# Designing an antibody against the ribonuclease P protein component

The starting design is an antibody Fv, a pair of heavy-chain and light-chain variable domains, set against the protein component of ribonuclease P. Every structure and outcome described here is computed, and none has been measured.

Target sequence: MRYRPLRHNSEFGRVYARGKAYVDHALVLYVLKTRAKQTRVGLTATKKVGCAVQRNRARRVMKAAIDEHLDYNIGGYNLIFVARAATPRLKSWQVSRAVARLFRAAGLPDKALRPDAPPPASRPPRRPSGPAPEDAAP

Starting design: VH: QVKLQQSGAEFVKAGASVKLSCKTSGYIDDDPDFHWVKQSPGQGLEWIGEILTEFGLTNYNQKFKGKATLTVDKSSSTAYMHLNSLTSEDSAVYYCTSEENGKWSWGQGTTVTVSS VL: DIELTQSPLSLPVSLGDQASISCTSSQSLEDGEDFPALHWYLQKPGQSPKLLIYTVSDRASGVPDRFSGSGSGTDFTLKISRVEAADLGIYFCSQWVGDELTFGGGTKLEIK

A model of the two together, with the target as the first chain:
């Protein structure tokens, strides 16, 4: 089983209210420990991330990174991954490294660290960045 | 057009506290993230921290934990930074900056002068 | 924590000269190796910092092509091919990997 979403606004609200947050430049992770046998995940990208295209890209790159690092059968967590302004401009391997940092900070099991794990997404051949922000962050 | 308007210069004695403000206008999003930056006399820039307005989350440079407290009032679109226990090392220009749709804007800076 | 060390601290030039400013990171900025979040800013007297170069080598909107950035790993360089009066001020590098943003100490570009 690869993906188990949070389904209702009340579930998101509970994680935001009771969970612990971990902040990275690439995204925010909320962690709420539960008694469930399986872990469930929410993905959010608000209008501050950009237009619908940018929000959809942010969700896609986060989901790819989550699939590399998260085993949904090791419960019980309710997790929310929140895109930030930078997220849609990052490559999948950059987001994957950020998820690894967040998992380490949160003490979450990381399936990419198992002895038989497939190698993480590799850096693609060098390319120019996509559309750049007009004035990048400090 | 996005603008960040910072509060006026502060002249305070050592040991006191100050609360600096940064009011935003022109953003479509009610919940922009804010950063604060200290510029020491002579040239140095130091990141103090950020506040993620939508979630009320703060993230501080280790050096400024306990010194600075970041808050936001969503109803007035105003970010605040409280600096406590001021010393002469806190005399600096303080900038706020924020981002919407990849565009970053900087406030004009607030000068804090701490006297003994 | 990642420290950024700039050199030189002061760079006196004549107008029309080439200028080169170095930024060295205490740790590799390998997260985003081709495009790490290493940026360059210019602060003119009496003004707030303004972005020149983002992600090592990409010019911000309106920045002339006489400004170029390069580097990888721990070593990064900003070059100005022909210095103009409008280029005078203090240059800063910055980086944002993970949860902490840091700045270099600055390089003052000034007339001889």

Residues are numbered sequentially along each chain, without a standard antibody scheme. At the outset, heavy-chain Asp33 and Glu50 form salt bridges with target Arg84, and Asp33 also pairs with target Lys48. Heavy-chain Phe55 and Leu57 cover a patch of aromatic and aliphatic side chains. Acidic residues in light-chain CDR1 meet target arginines, while the target's C-terminal tail runs between the two domains.

Each mutant is built on, and compared with, the working design, meaning the best one so far.

## 1. Heavy-chain G102E and light-chain L101I

Heavy-chain Gly102 makes a backbone hydrogen bond with target Glu134, and light-chain Leu101 rests against target Pro138. What happens when they become glutamate and isoleucine?

Predicted affinity is much lower, and the edits are dropped. The mutant has no reliable pose. A new negative charge near the tail's acidic residues may be unwelcome, but the two edits cannot be separated.

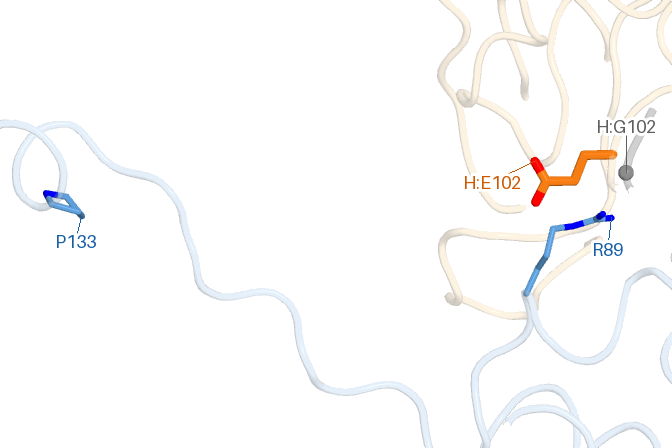
Heavy-chain G102E with target Arg89 and Pro133; close-ups show the old side chain in gray, the new one in orange and target residues in blue. Only one of the repeated predictions is pictured each time, with dashes for its possible hydrogen bonds; some don't hold up in repeat predictions, and the text doesn't count them.

## 2. Heavy-chain L52R and light-chain D34V

Heavy-chain Leu52 lies against target Arg84, and light-chain Asp34 forms a salt bridge with target Arg126. How does the complex take arginine and valine here?

The pair is predicted to destabilize it severely and is discarded. No dependable pose emerges. Placing one arginine beside another could cause repulsion, and valine cannot form a salt bridge, so either edit may be responsible.

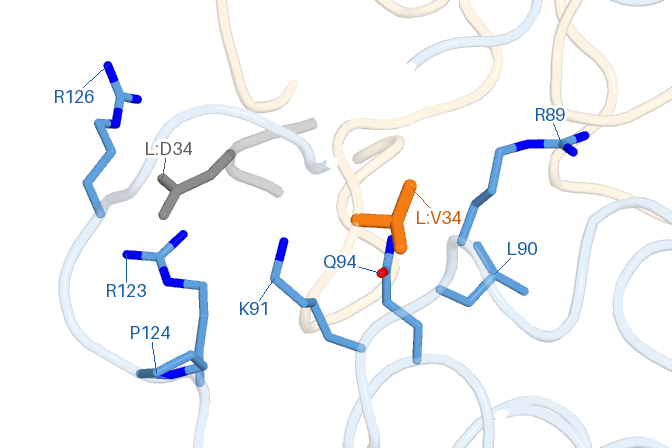
Light-chain D34V with target residues including Arg123, Pro124 and Arg126.

## 3. Light-chain F35E

Light-chain Phe35 leans on target Arg127 and Pro128. What does swapping its ring for a carboxylate do?

The result is a large predicted loss, so phenylalanine stays. The binder's placement becomes uncertain. The ring's broad nonpolar surface probably offers more here than a charge complementary to arginine.

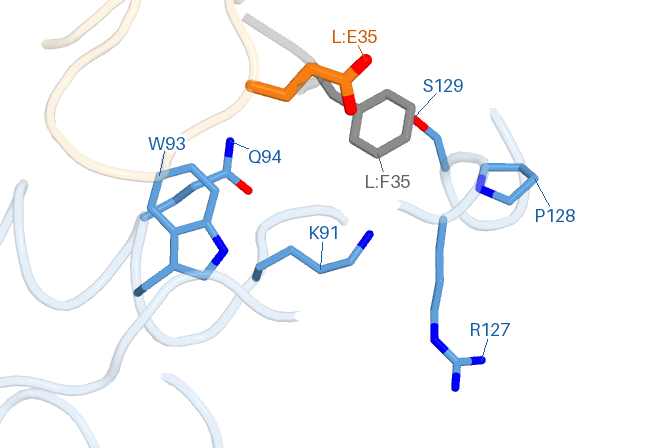
Light-chain F35E with target residues including Trp93, Arg127 and Pro128.

## 4. Heavy-chain F55Y and light-chain G32D

Heavy-chain Phe55 contacts target Tyr16, Tyr30 and Val82, while light-chain Gly32 grazes target Trp93. What follows from adding a hydroxyl to one and an acidic side chain to the other?

The edits are predicted to impair binding and are not kept. Heavy-chain Tyr55 retains Tyr16 and Val82 but loses Tyr30, and light-chain Asp32 only brushes target Trp93 and Arg123. Light-chain Phe103 also leaves target Pro138. The added polar groups seem to gain little in return.

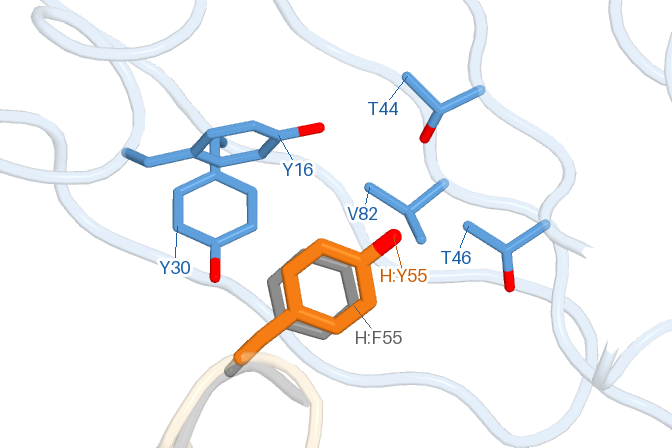
Heavy-chain F55Y with target residues including Tyr16, Tyr30 and Val82.

## 5. Heavy-chain E54P/L57F and light-chain F35S

Heavy-chain Glu54 skims target Thr46 and Lys48, heavy-chain Leu57 sits on target Ala21 and Tyr30, and light-chain Phe35 meets the tail. How do proline, phenylalanine and serine fare in their places?

This combination is predicted to be very harmful and is set aside. Its pose is unresolved. Losing the Phe35 ring is a plausible cause, as in mutant 3, though proline could also distort heavy-chain CDR2.

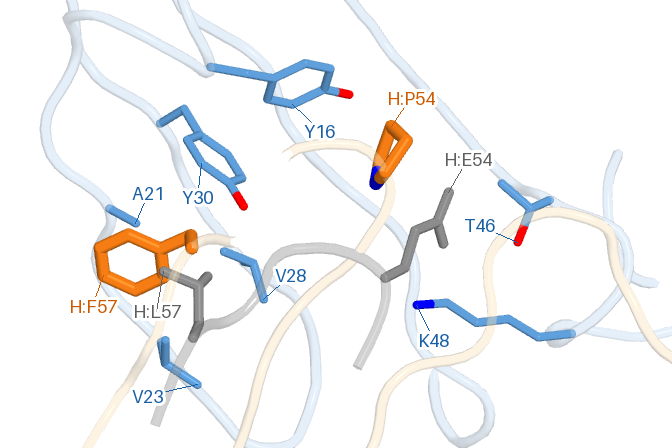
Heavy-chain E54P/L57F with target residues including Ala21, Tyr30, Thr46 and Lys48.

## 6. Light-chain W96Y/D99S

Light-chain Trp96 contacts target His25 and Ala137, and light-chain Asp99 lies at the fringe of target Val23 and Asp24. What comes of a smaller ring and a neutral serine?

Predicted affinity is higher, and this becomes the working design. The binder shifts, with light-chain Tyr96 holding His25 and hydrogen-bonding to target Arg84, while Ser99 keeps only glancing contact. Heavy-chain Leu52 gains target Val23, heavy-chain Glu99 pairs with target Arg89, and light-chain Phe35 reaches target Leu90. Some packing on the tail and on target Tyr30 is lost. The new hydroxyl bond and relief of repulsion near Asp24 may both contribute.

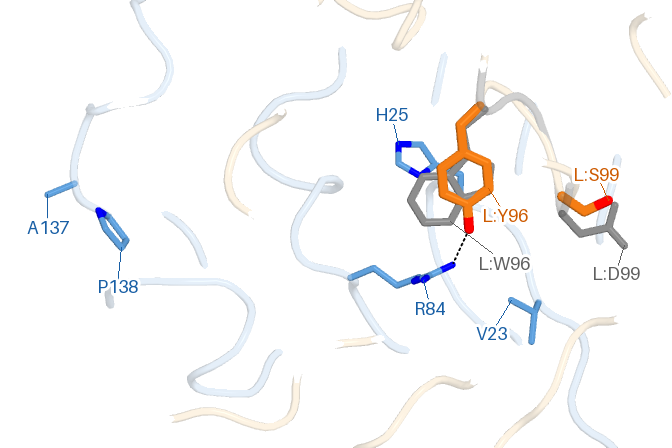
Light-chain W96Y/D99S with target residues including Val23, His25 and Arg84.

## 7. Heavy-chain G102I and light-chain D31Y/Y96N

Heavy-chain Gly102 now grazes target Arg89, light-chain Asp31 pairs with target Arg123, and light-chain Tyr96 engages target His25 and Arg84. What is the effect of changing all three?

They are predicted to impair binding greatly, and none is carried forward from this mutant. In a shifted pose, heavy-chain Ile102 contacts Arg89, but light-chain Tyr31 scarcely reaches target Trp93 and Gln94. Light-chain Asn96 lacks the Arg84 bond and only brushes His25, and light-chain Phe35 loses target Leu90. Asparagine may be too short to replace tyrosine, although no edit is isolated.

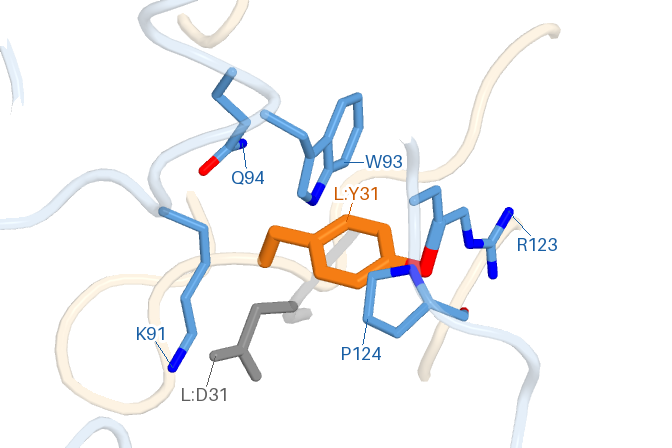
Light-chain D31Y with target residues including Trp93, Gln94 and Arg123.

## 8. Light-chain D31Y

Light-chain Asp31 packs against target Arg123 and forms a salt bridge with it. What does tyrosine do here on its own?

It brings a predicted gain and joins the working design. The pose moves, and light-chain Tyr31 hydrogen-bonds to target His25 while packing against it and target Leu90. Light-chain Tyr96 adds a backbone hydrogen bond to His25, though heavy-chain Glu99 loses its bridge to target Arg89. A ring with a polar tip appears well suited to this mixed surface. The loss in mutant 7 therefore probably involves the accompanying edits.

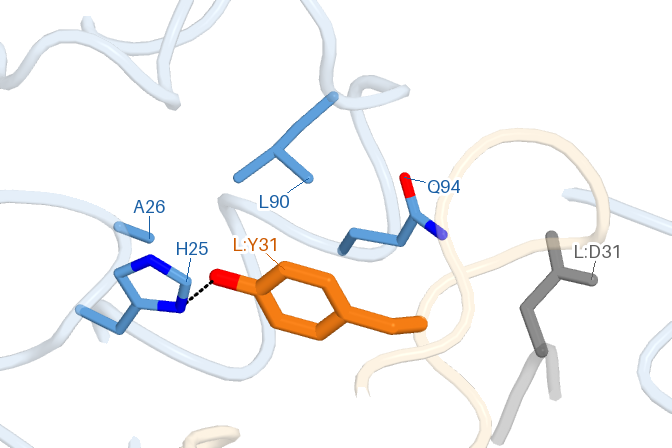
Light-chain D31Y with target His25, Ala26, Leu90 and Gln94.

## 9. Light-chain Y96S

Light-chain Tyr96 packs against target His25 and hydrogen-bonds to both it and target Arg84. How does a hydroxyl on a short side chain compare?

Predicted affinity falls sharply, so tyrosine remains. No trustworthy pose is found. Like asparagine, serine presumably lacks the surface to cover His25 and the length to reach Arg84.

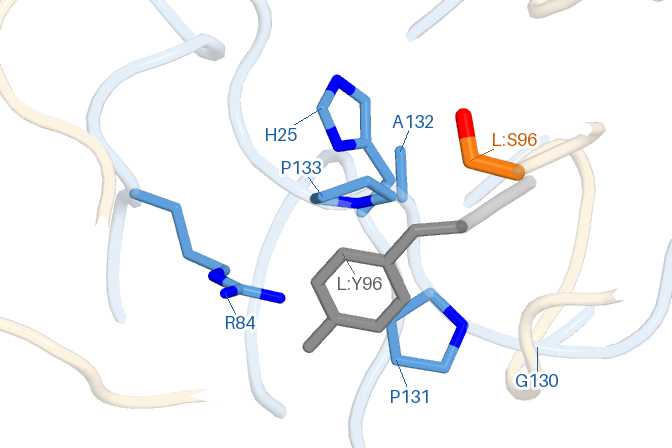
Light-chain Y96S with target residues including His25 and Arg84.

## 10. Light-chain G32V

Light-chain Gly32 lightly touches target Trp93 and Gln94. What happens with a branched, nonpolar side chain here?

The edit is predicted to be very harmful and is dropped. Valine finds no lasting partner. Light-chain Tyr31 loses target Leu90, light-chain Tyr96 loses its backbone bond to target His25, and light-chain Phe35 trades target Arg89 for His25. Glycine may permit a loop shape that positions its neighbors, which would also fit the G32D result.

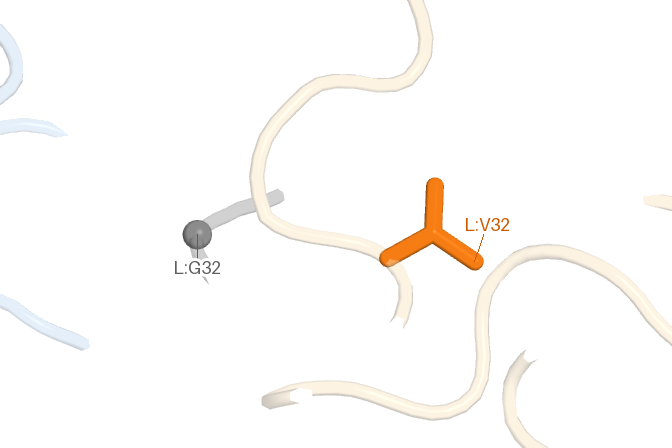
Light-chain G32V, with no target residue near enough to be drawn.

## 11. Light-chain S99K

Light-chain Ser99 just reaches target Val23 and Asp24. How does a positive charge fare beside that aspartate?

Lysine is predicted to destabilize the complex markedly, and serine is retained. The pose is too uncertain for contacts to explain why. There may be too little room for a long side chain, whatever its charge.

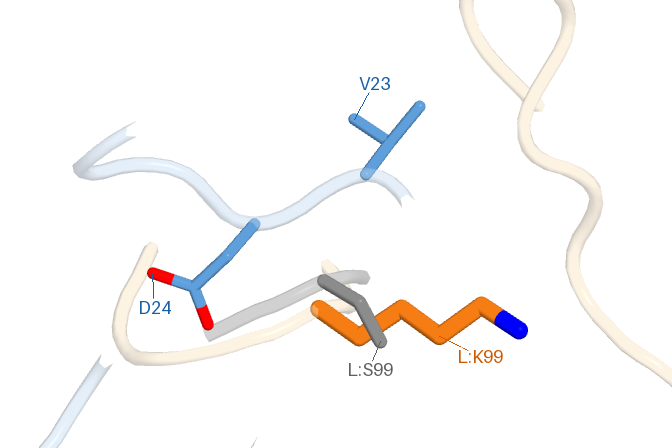
Light-chain S99K with target Val23 and Asp24.

## 12. Heavy-chain D33G

Heavy-chain Asp33 forms a salt bridge with target Arg84. What does removing its side chain do?

There is a large predicted loss, so aspartate stays. Glycine makes only faint contact with Arg84. Target Lys48 loses a backbone hydrogen bond with heavy-chain Asp31 and ends up near the like-charged heavy-chain Lys74. New links from heavy-chain Glu99 to target His25 and from light-chain Glu30 to target Arg123 do not compensate. The carboxylate likely anchors the loop against this basic patch.

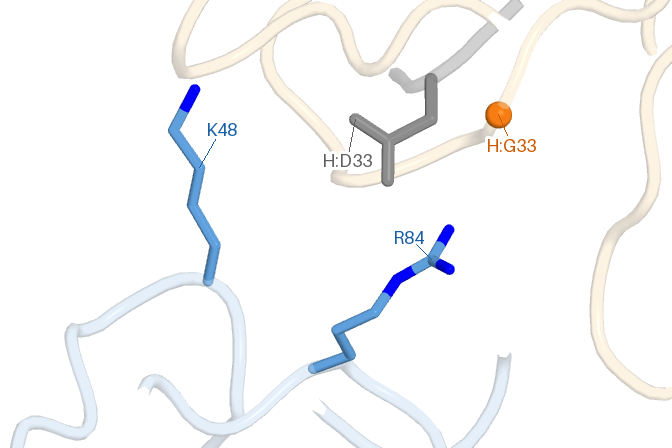
Heavy-chain D33G with target Lys48 and Arg84.

## 13. Light-chain S99T

Light-chain Ser99 still sits at the edge of target Val23 and Asp24. What difference does an extra methyl group make?

Predicted affinity is lower, and the edit is not kept. Threonine presses against Asp24, the pose shifts, and heavy-chain Glu54 comes to rest on target Lys48. Together with the lysine result, this suggests that added bulk here displaces the binder.

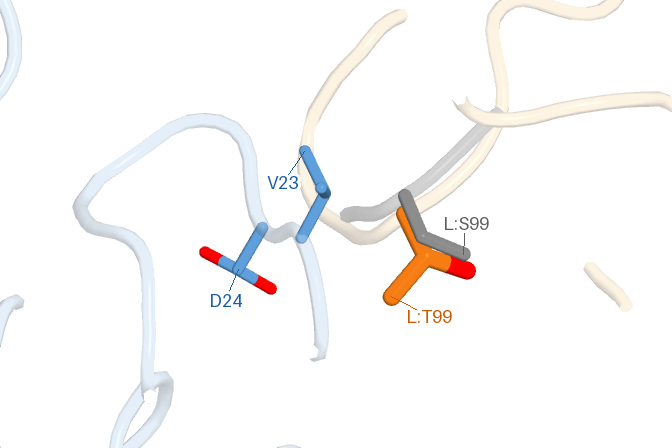
Light-chain S99T with target Val23 and Asp24.

## 14. Heavy-chain F55H/L57A and light-chain D58K

Heavy-chain Phe55 now contacts target Val82, heavy-chain Leu57 covers target Ala21, Val23 and Val28, and light-chain Asp58 has no consistent partner. What results from two smaller side chains and a charge reversal?

The set is predicted to improve binding, and all three edits enter the working design. Heavy-chain His55 lies against target Tyr16, heavy-chain Ala57 skims target Ala21, Val23 and Tyr30, and light-chain Lys58 remains out of steady contact. Heavy-chain Glu99 hydrogen-bonds to target His25 and light-chain Glu30 pairs with target Arg123, while heavy-chain Glu54 loses its hold on target Thr46. Less bulk may let the binder settle better, but no single edit can be credited.

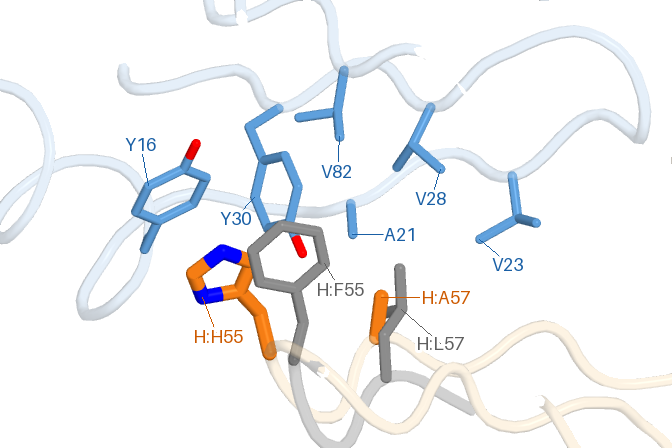
Heavy-chain F55H/L57A with target residues including Tyr16, Ala21, Val23 and Val82.

## 15. Heavy-chain L52I

Heavy-chain Leu52 nestles against target Val23 and Arg84. What changes when its branch point moves?

The edit is predicted to be harmless but brings no clear benefit, so leucine stays. Isoleucine keeps Val23 and gives up Arg84. A similarly sized nonpolar group seems sufficient here.

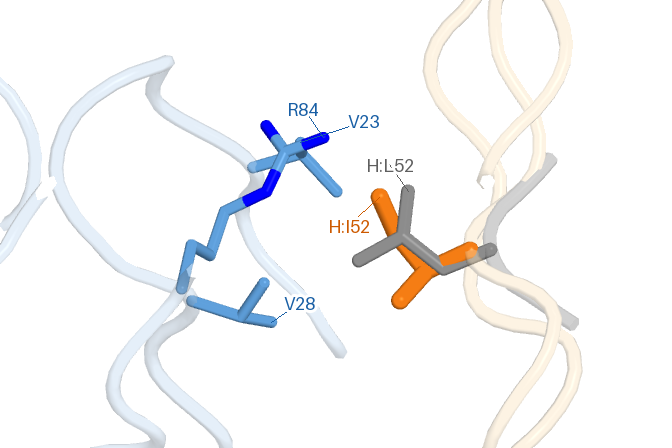
Heavy-chain L52I with target Val23, Val28 and Arg84.

## 16. Heavy-chain E54L/H55W/E99Y

Heavy-chain Glu54 grazes target Thr46, heavy-chain His55 rests on target Tyr16, and heavy-chain Glu99 hydrogen-bonds to target His25. How do three more hydrophobic residues fare?

Predicted affinity is far lower, and the edits are discarded. In the heavy chain, Trp55 spreads over target Tyr16, Thr44 and Val82, Leu54 still only grazes Thr46, and Tyr99 loses the His25 bond, merely brushing target Arg89. Light-chain Tyr31 gains target Gln94. The extra packing may not repay the lost bond and two negative charges facing a basic target.

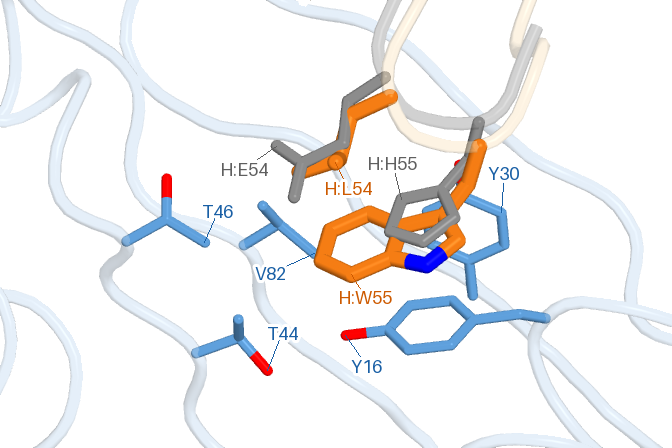
Heavy-chain E54L/H55W with target residues including Tyr16, Thr44, Thr46 and Val82.

## What the predictions favor

The best design overall is mutant 14, carrying heavy-chain F55H/L57A and light-chain D31Y/D58K/W96Y/D99S. Its predicted affinity is much higher than the starting design's, and its interface is modelled with confidence.

Final design: VH: QVKLQQSGAEFVKAGASVKLSCKTSGYIDDDPDFHWVKQSPGQGLEWIGEILTEHGATNYNQKFKGKATLTVDKSSSTAYMHLNSLTSEDSAVYYCTSEENGKWSWGQGTTVTVSS VL: DIELTQSPLSLPVSLGDQASISCTSSQSLEYGEDFPALHWYLQKPGQSPKLLIYTVSKRASGVPDRFSGSGSGTDFTLKISRVEAADLGIYFCSQYVGSELTFGGGTKLEIK

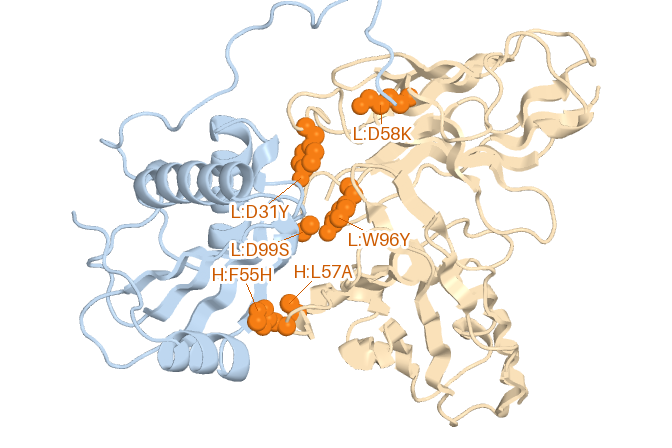
The whole final complex, with the target in pale blue, the binder in pale orange and side chains that differ from the start as orange spheres.

The predictions favor an interface centered on target His25 and Arg84, with little reliance on the end of the tail. Tyrosines at light-chain 31 and 96 supply both packing and hydrogen bonds around His25, joined by heavy-chain Glu99 and the backbone of light-chain Gly98. Acidic side chains suit the basic patches: heavy-chain Asp33 and Glu50 at target Arg84, Asp33 also at target Lys48, and light-chain Glu30 at target Arg123.

Heavy-chain 52 accepts leucine or isoleucine against target Val23. Histidine and alanine at heavy-chain 55 and 57 are favored only as part of a set. Light-chain 32 does best as glycine, whose backbone bonds to target Gln94, and light-chain 99 as a small serine. The predictions argue against adding bulk at those two positions, replacing the rings at light-chain 35 or 96 with small or charged polar groups, and removing the carboxylate of heavy-chain Asp33.